# Side-chain replacements in a minibinder against a PAS domain-containing protein

The target was a PAS domain-containing protein from Azospirillaceae, possibly a single domain of it. The binding site combined short helical segments, a strand, neighbouring loops and the C-terminal tail.

Target sequence: MRLLHDYWDILRGDRAFPNSSEIEVVDLPVSPGGVMLVDVAPNQMAFTLHWVGTDYVLWLRRDSTGLQLEDLPPSPNTVPFAQMLRRSADNGLPQTRSLPAVPSMTIPAAELVVLPLGGLDGKVARLLVGCAFDRKRRGLQVVG

Starting binder, 64 residues with two helices: MSPEKRRKWTKKMYQLIGAVKYRYNRWQRLKKEGAPEDDIKIAEELTISATKNLIYLINALLAN

Structure prediction before any mutation:
Amino acid sequence: MRLLHDYWDILRGDRAFPNSSEIEVVDLPVSPGGVMLVDVAPNQMAFTLHWVGTDYVLWLRRDSTGLQLEDLPPSPNTVPFAQMLRRSADNGLPQTRSLPAVPSMTIPAAELVVLPLGGLDGKVARLLVGCAFDRKRRGLQVVG
Amino acid sequence: MSPEKRRKWTKKMYQLIGAVKYRYNRWQRLKKEGAPEDDIKIAEELTISATKNLIYLINALLAN
Repeated sequence: MRLLHDYWDILRGDRAFPNSSEIEVVDLPVSPGGVMLVDVAPNQMAFTLHWVGTDYVLWLRRDSTGLQLEDLPPSPNTVPFAQMLRRSADNGLPQTRSLPAVPSMTIPAAELVVLPLGGLDGKVARLLVGCAFDRKRRGLQVVG
Repeated sequence: MSPEKRRKWTKKMYQLIGAVKYRYNRWQRLKKEGAPEDDIKIAEELTISATKNLIYLINALLAN
């Protein structure tokens, strides 16, 4: 996920974060399957998974596009993921974390980055999420 | 749209089309073989998510 963080960092320049309008999935230096866009409600109390790359099905155990964060199936990863989103929205800073596999639930290990994006009022309005999953443990077929 | 951006879109479009075709066929095969219900469910979810990713890209292209 270093490439995504570096892209975001170059794009923002000397600003705290880029505006959400400056980000298009097609332009990102990573596979769209590892990207998620999360909408932050204006009161910063809710997160909506606006667009979820297909690789996240292996981690979230379902297609999650359009869901609110609290509607996700419970897992050991849901709380730390929510904490990353909340921290990035609140402090306007990147968040990076490695989360272990959950073999009992067939959930791969994940390396996550959360990168804040601004809205019209200068607050965080969207979060750019990148993930690399350890696919060796699942024997999964990879989308090219 | 610049030629470079059109090339990026075409490459990602091709990759997503391939993903949808592969995942759909795998999902149908698992159903025919009587695979475990959880495996069939995840294959279904992967097909749905890949299709939504492709539709998103198409909609983004049409908006430009």

On the target, Glu24 to Asp27 presented acidic and hydrophobic side chains, while His50 to Thr54 offered aromatic surface and hydrogen-bonding groups. Beyond Val57 and Leu58 lay a loop of mixed charge, containing Arg61, Arg62 and Asp63. The binder's first helix met the acidic patch, and its second ran from the charged loop to the strand.

Nothing here was measured, as both the structures and the outcomes were computational predictions. Each mutant was built from and compared with the baseline, meaning the best design up to that point.

## 1. Gln15Arg

Gln15Arg in the binder was predicted to be on par with the starting design. Neither side chain held a lasting contact with the target from this first-helix position, so the added charge apparently had no partner. The starting design remained the baseline.

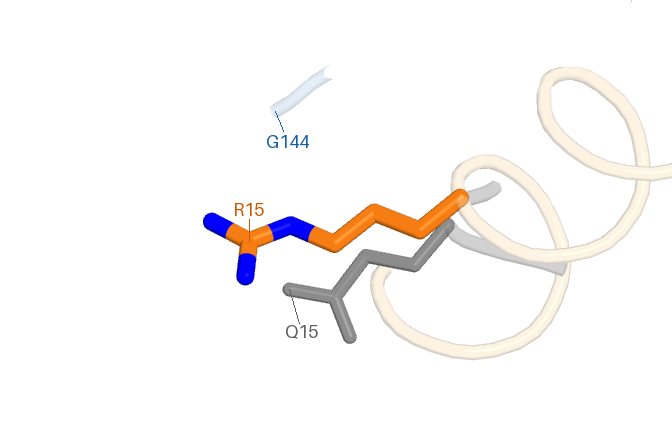
Gln15Arg near target Gly144, with the old side chain in gray, the new one in orange and the target in blue. In every panel, a dashed line is a polar contact in that particular model; only those that persist from model to model count as bonds in the text.

## 2. Lys41Trp

The Lys41Trp variant was predicted to bind more strongly. Lysine, on the second helix, had made no stable contact, whereas tryptophan lay against target Arg61 and Arg62. An indole ring offers a broad, electron-rich surface that suits arginine, and removing a positive charge near this loop may also have helped.

Elsewhere, binder Lys52 and Tyr56 gained contacts with target Thr65 and His50, respectively, although binder Arg23 lost its polar links to target Thr54 and Asp55. This mutant became the baseline.

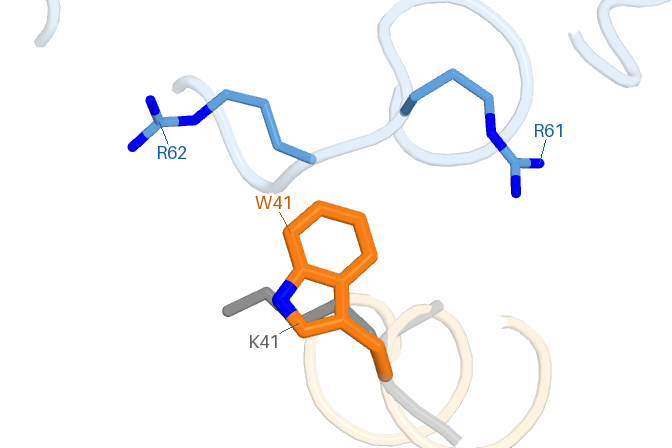
Lys41Trp beside target Arg61 and Arg62.

## 3. Tyr22Glu + Ser49Val

The computed verdict on Tyr22Glu + Ser49Val was that binding worsened greatly. Binder position 22, on the first helix, had no regular target partner before or after. On the second helix, Ser49 had hydrogen-bonded to target Thr54. Valine still touched target Thr54 and Asp63 and reached Val57, but had no hydroxyl for that bond.

Hydrogen bonds from binder Ala50 and Asn53 to the same threonine also disappeared. A disturbed polar network was a plausible cause, although neither replacement was tested alone. Both were dropped.

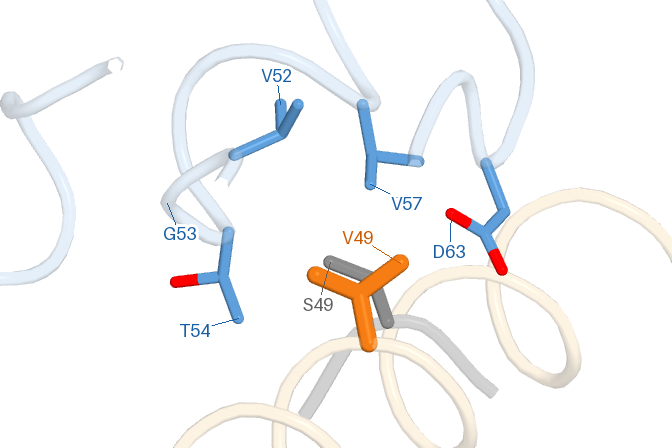
Ser49Val with target Thr54, Val57 and Asp63.

## 4. Asn53Gln

Variant Asn53Gln was classed as strongly affinity-lowering in the prediction. Asn53, on the second helix, had rested against target Trp51 and hydrogen-bonded to the backbone of Val52 and to Thr54. With glutamine, the model gave no reliable placement, so new contacts could not be assigned. The extra methylene probably carried the amide beyond its partners. Asparagine was retained.

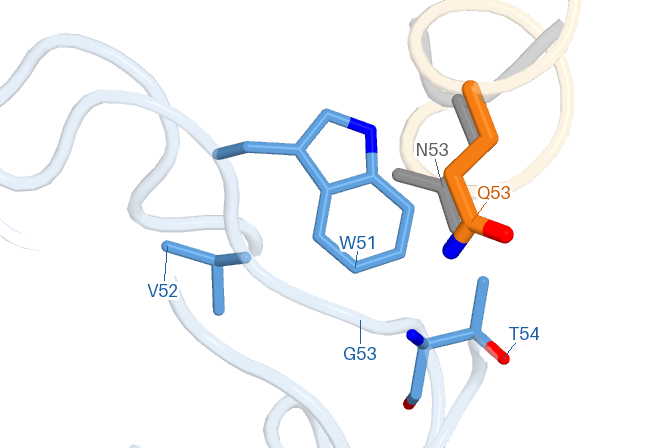
Asn53Gln alongside target Trp51, Val52, Gly53 and Thr54.

## 5. Glu45Gln

Under Glu45Gln, predicted affinity for the target went up. Both side chains, projecting from the second helix, lay against target Arg62 and hydrogen-bonded to the backbone of Asp63, so the contacts alone did not explain the gain. A neutral amide may have preserved the fit while relieving repulsion from that aspartate. Gln45 joined Trp41 in the baseline.

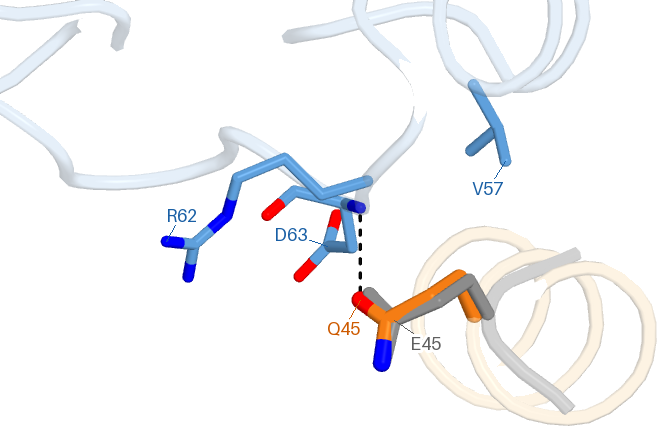
Glu45Gln near target Val57, Arg62 and Asp63.

## 6. Arg23His

The Arg23His replacement left modelled affinity about the same. Arginine had reached from the first helix to rest on target Thr54, which the shorter histidine only grazed. Binder Lys5 and Lys12 gained contacts around target Val26, while binder Trp41 and Ile42 lost contacts with target Arg61 and Val57, respectively. These shifts may have offset one another. The baseline was unchanged.

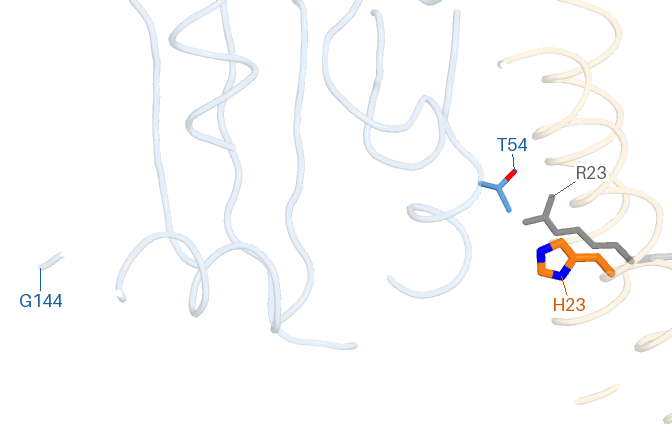
Arg23His with target Thr54 and Gly144.

## 7. Gln28Arg

With Gln28Arg, the binder was expected to perform much like the baseline. This first-helix position lay away from the target, and neither residue engaged it, which was consistent with the lack of effect. The replacement was not carried forward.

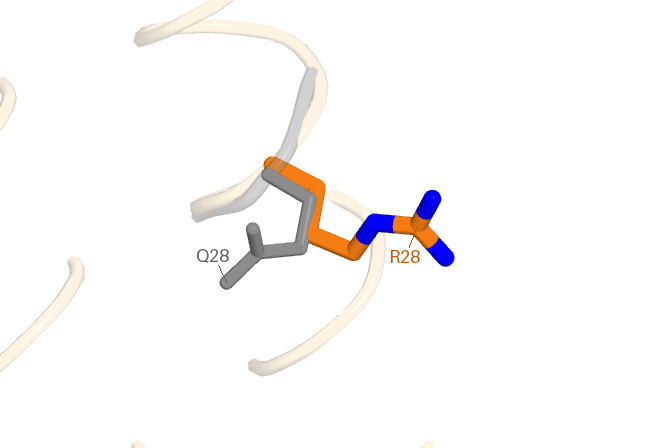
Gln28Arg, with no target residue close enough to be drawn.

## 8. Asn53Phe

The Asn53Phe variant was predicted to bind far less strongly. Asparagine had contacted target Trp51 and formed hydrogen bonds with Thr54 and the Val52 backbone, whereas phenylalanine could not be positioned with confidence. Its ring cannot make those bonds and was probably too bulky for the space. The baseline kept Asn53.

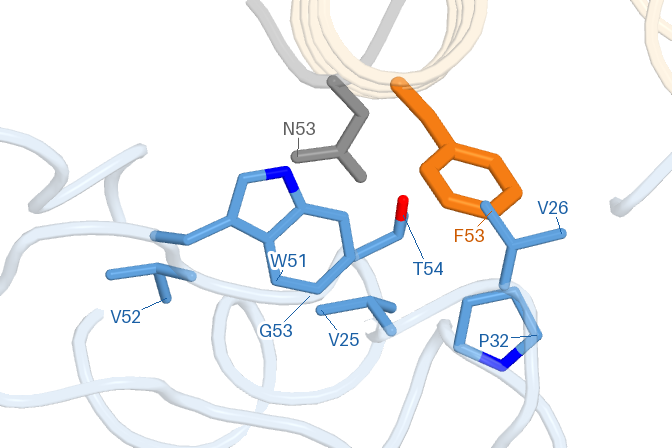
Asn53Phe among target Val25, Pro32, Trp51, Val52 and Thr54.

## 9. Asn53Gln in the Gln45 background

For Asn53Gln, now in a binder carrying Gln45, the computed verdict was that binding worsened. This time glutamine could be placed: it touched target Trp51 and Gly53 and kept a hydrogen bond to Thr54. However, the bond to the target's Val52 backbone was absent, and binder Tyr56 lost contact with target His50. Since both residues carry an amide, side-chain length appeared to matter. The mutant was set aside.

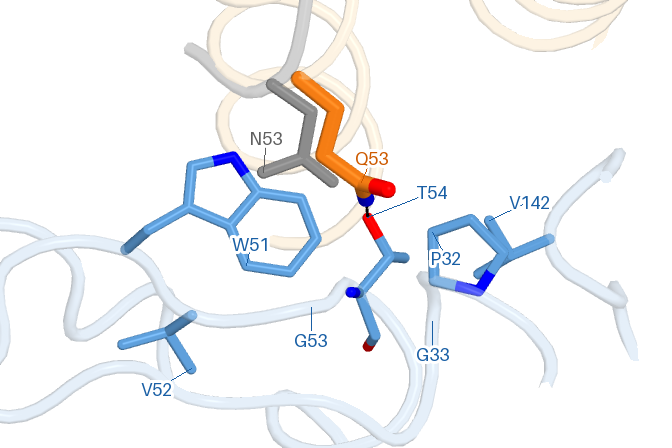
Asn53Gln with target Trp51 to Thr54, Pro32 and Val142.

## 10. Lys8Pro

Variant Lys8Pro was predicted to be affinity-lowering. Lys8, on the first helix, had formed a salt bridge with target Asp27, while proline made no persistent contact. Proline also lacks the backbone amide hydrogen used in helical bonding, so lost charge pairing and helix distortion could both have contributed. Lysine stayed.

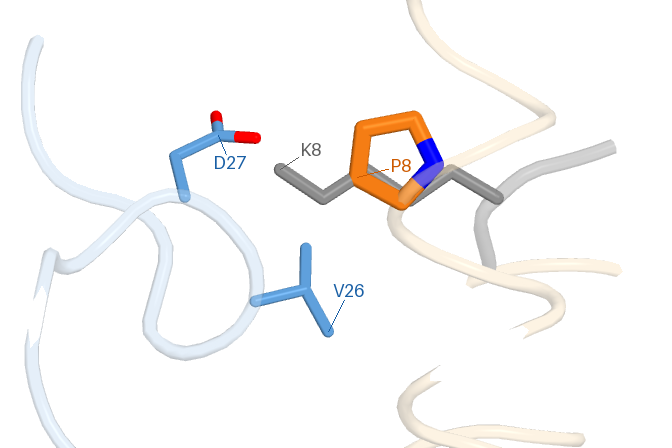
Lys8Pro beside target Val26 and Asp27.

## 11. Gln45Met

Under Gln45Met, computed affinity held about steady. Methionine gave up glutamine's hydrogen bond to the target's Asp63 backbone but lay against both Arg62 and Asp63. Binder Lys52 also gained a hydrogen bond to the backbone of target Thr65. An uncharged side chain of similar reach therefore seemed sufficient here. With no clear gain, the baseline kept Gln45.

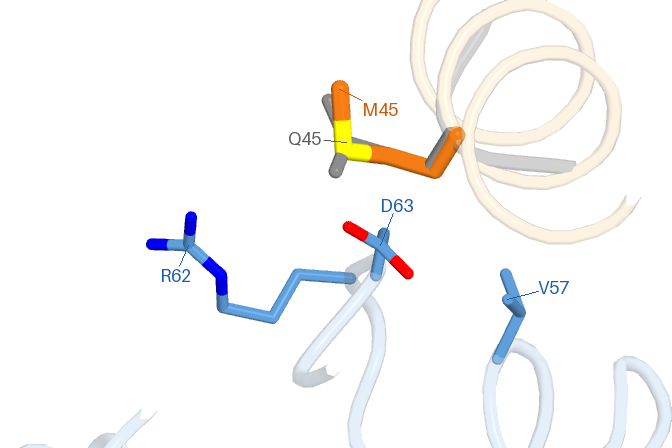
Gln45Met near target Val57, Arg62 and Asp63.

## 12. Arg23His + Leu57Thr

The Arg23His + Leu57Thr pair boosted predicted affinity. Binder position 23 exchanged its contact with target Thr54 for a light touch on the tail, at Gln141 to Val143. On the second helix, Leu57 had leaned on target Val26, whereas the smaller, more polar threonine just brushed target Trp51.

Binder Lys5 and Lys8 gained packing against target Asp27 and Val26, respectively, and binder Trp9 formed a hydrogen bond to target Glu24. The first helix may thus have settled more favorably. Because Arg23His alone had made little difference, the gain probably required Thr57, either by itself or together with His23. Both entered the baseline.

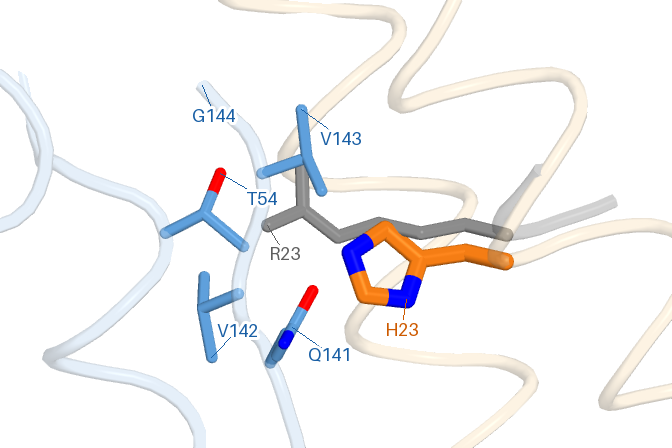
Arg23His with target Thr54 and Gln141 to Gly144.

## 13. His23Ala

His23Ala was predicted to give a poorer binder than the baseline. Alanine lost histidine's glancing contact with the target's tail. Binder Lys12 and Leu16 also lost their hold on target Gly144, and Lys12 parted from target Pro32. Histidine may therefore have helped to position the tail along the first helix despite touching it so lightly. It was retained.

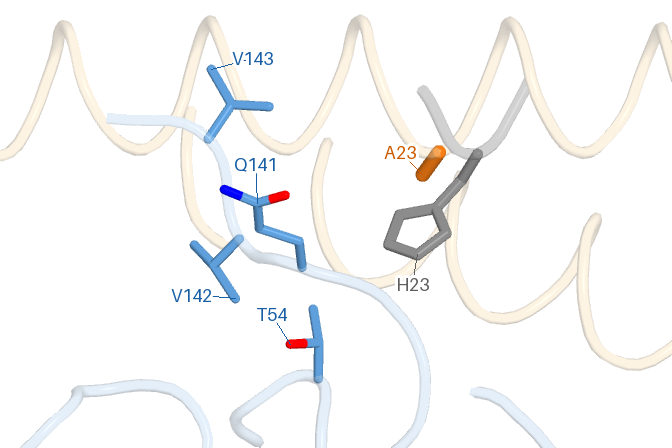
His23Ala near target Thr54 and Gln141 to Val143.

## 14. Ala19Asp + Asn53Trp

The Ala19Asp + Asn53Trp variant was expected to bind much less strongly. Ala19, on the first helix, had sat against target Val143, but aspartate only skimmed target Leu140 and Gln141. In this baseline, Asn53 simply rested on target Trp51. Tryptophan added contacts with target Val25, Pro32 and Gly53, plus a hydrogen bond to the Val52 backbone.

Meanwhile, binder Lys8, Trp9 and Lys12 lost interactions with target Val26, Glu24 and Gly144, respectively. A charge beside the hydrophobic tail, a large ring displacing the binder, or both could have outweighed the new packing. Neither replacement was kept.

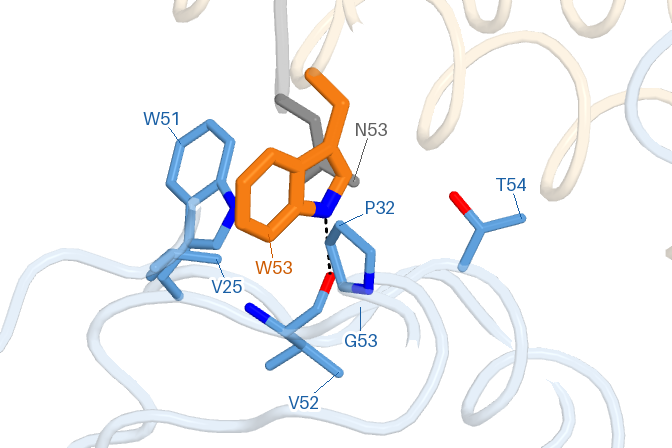
Asn53Trp among target Val25, Pro32 and Trp51 to Thr54.

## 15. Ala19Trp + Ile42Arg

The modelled verdict on Ala19Trp + Ile42Arg was that binding worsened sharply. Tryptophan lost alanine's contact with target Val143 and found no stable substitute, and binder Lys12, Leu16 and Arg26 also lost contacts with the tail. On the second helix, Ile42 had fitted against target Val57 and Arg61, whereas arginine brought its positive charge close to that of Arg61.

Crowding of the tail and electrostatic repulsion were both plausible, but their contributions could not be separated. The baseline stood.

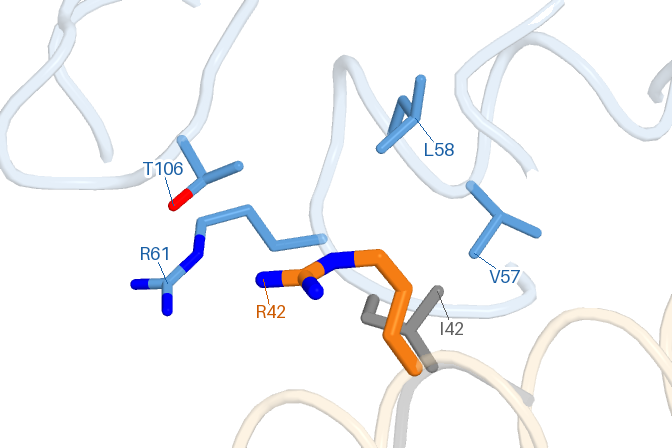
Ile42Arg beside target Val57, Leu58, Arg61 and Thr106.

## 16. Gln45Lys

Variant Gln45Lys was computed to be strongly affinity-lowering. Lysine still lay against target Arg62 but lost the hydrogen bond to the Asp63 backbone. Binder Trp41 traded a hydrogen bond to the target's Arg61 backbone for packing on Arg61 and Arg62, and binder Arg26 left target Leu140.

Methionine had also lacked the bond to target Asp63, without penalty, so positive charge beside the target's arginines was the likelier cause. Gln45 was retained.

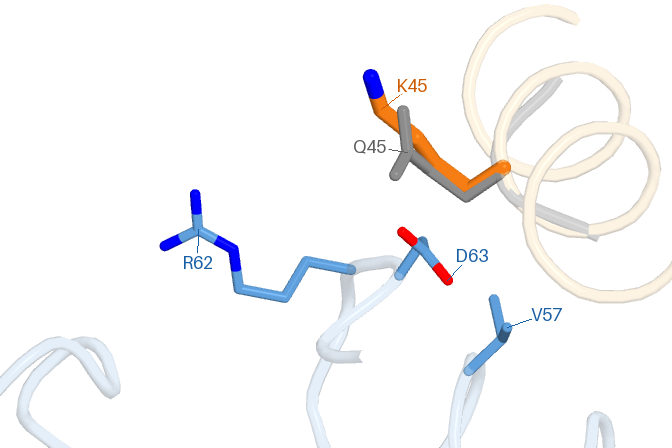
Gln45Lys near target Val57, Arg62 and Asp63.

## The final design

The best design was mutant 12, carrying Arg23His + Lys41Trp + Glu45Gln + Leu57Thr. It was predicted to bind far better than the starting design, and its interface was modelled with confidence.

Final sequence: MSPEKRRKWTKKMYQLIGAVKYHYNRWQRLKKEGAPEDDIWIAEQLTISATKNLIYTINALLAN

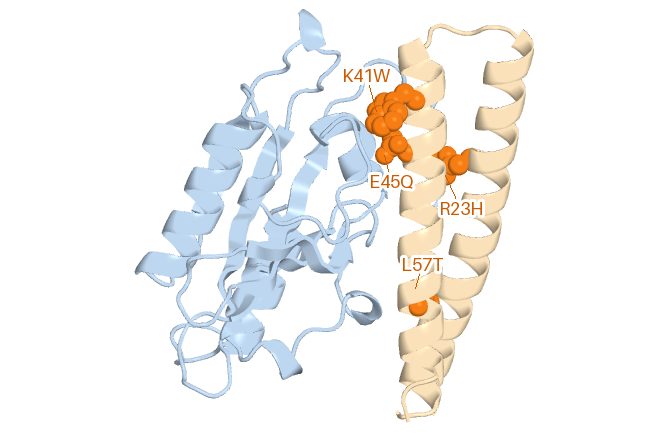
The final complex, with the target in pale blue, the binder in pale orange and side chains that differ from the start as orange spheres.

## What this target wants from a binder

On the binder's first helix, the predictions favored positive charge facing target Glu24 and Asp27, supplied by Lys5 and Lys8, with Trp9 against target Val26. Binder Lys12, Leu16, Ala19 and Arg26 held the target's tail. Histidine was preferred over alanine at binder position 23, but surpassed arginine only when accompanied by Thr57.

On the second helix, they favored uncharged side chains against the target's arginine-bearing loop: aromatic Trp41, hydrophobic Ile42, and glutamine or methionine at position 45. Complementary charges flanked these, with binder Asp38 pairing with target Arg61 and binder Lys52 with target Asp63. Near target His50 to Thr54, the favored binder presented small, polar Ser49 and Asn53, followed by aromatic Tyr56.

The predictions disfavored proline at binder position 8, a charge at 45 (especially a positive one), and every larger residue tried at 53. Valine at 49, arginine at 42, glutamate at 22 and charged or bulky residues at 19 also warranted caution, although each was tested only alongside another replacement.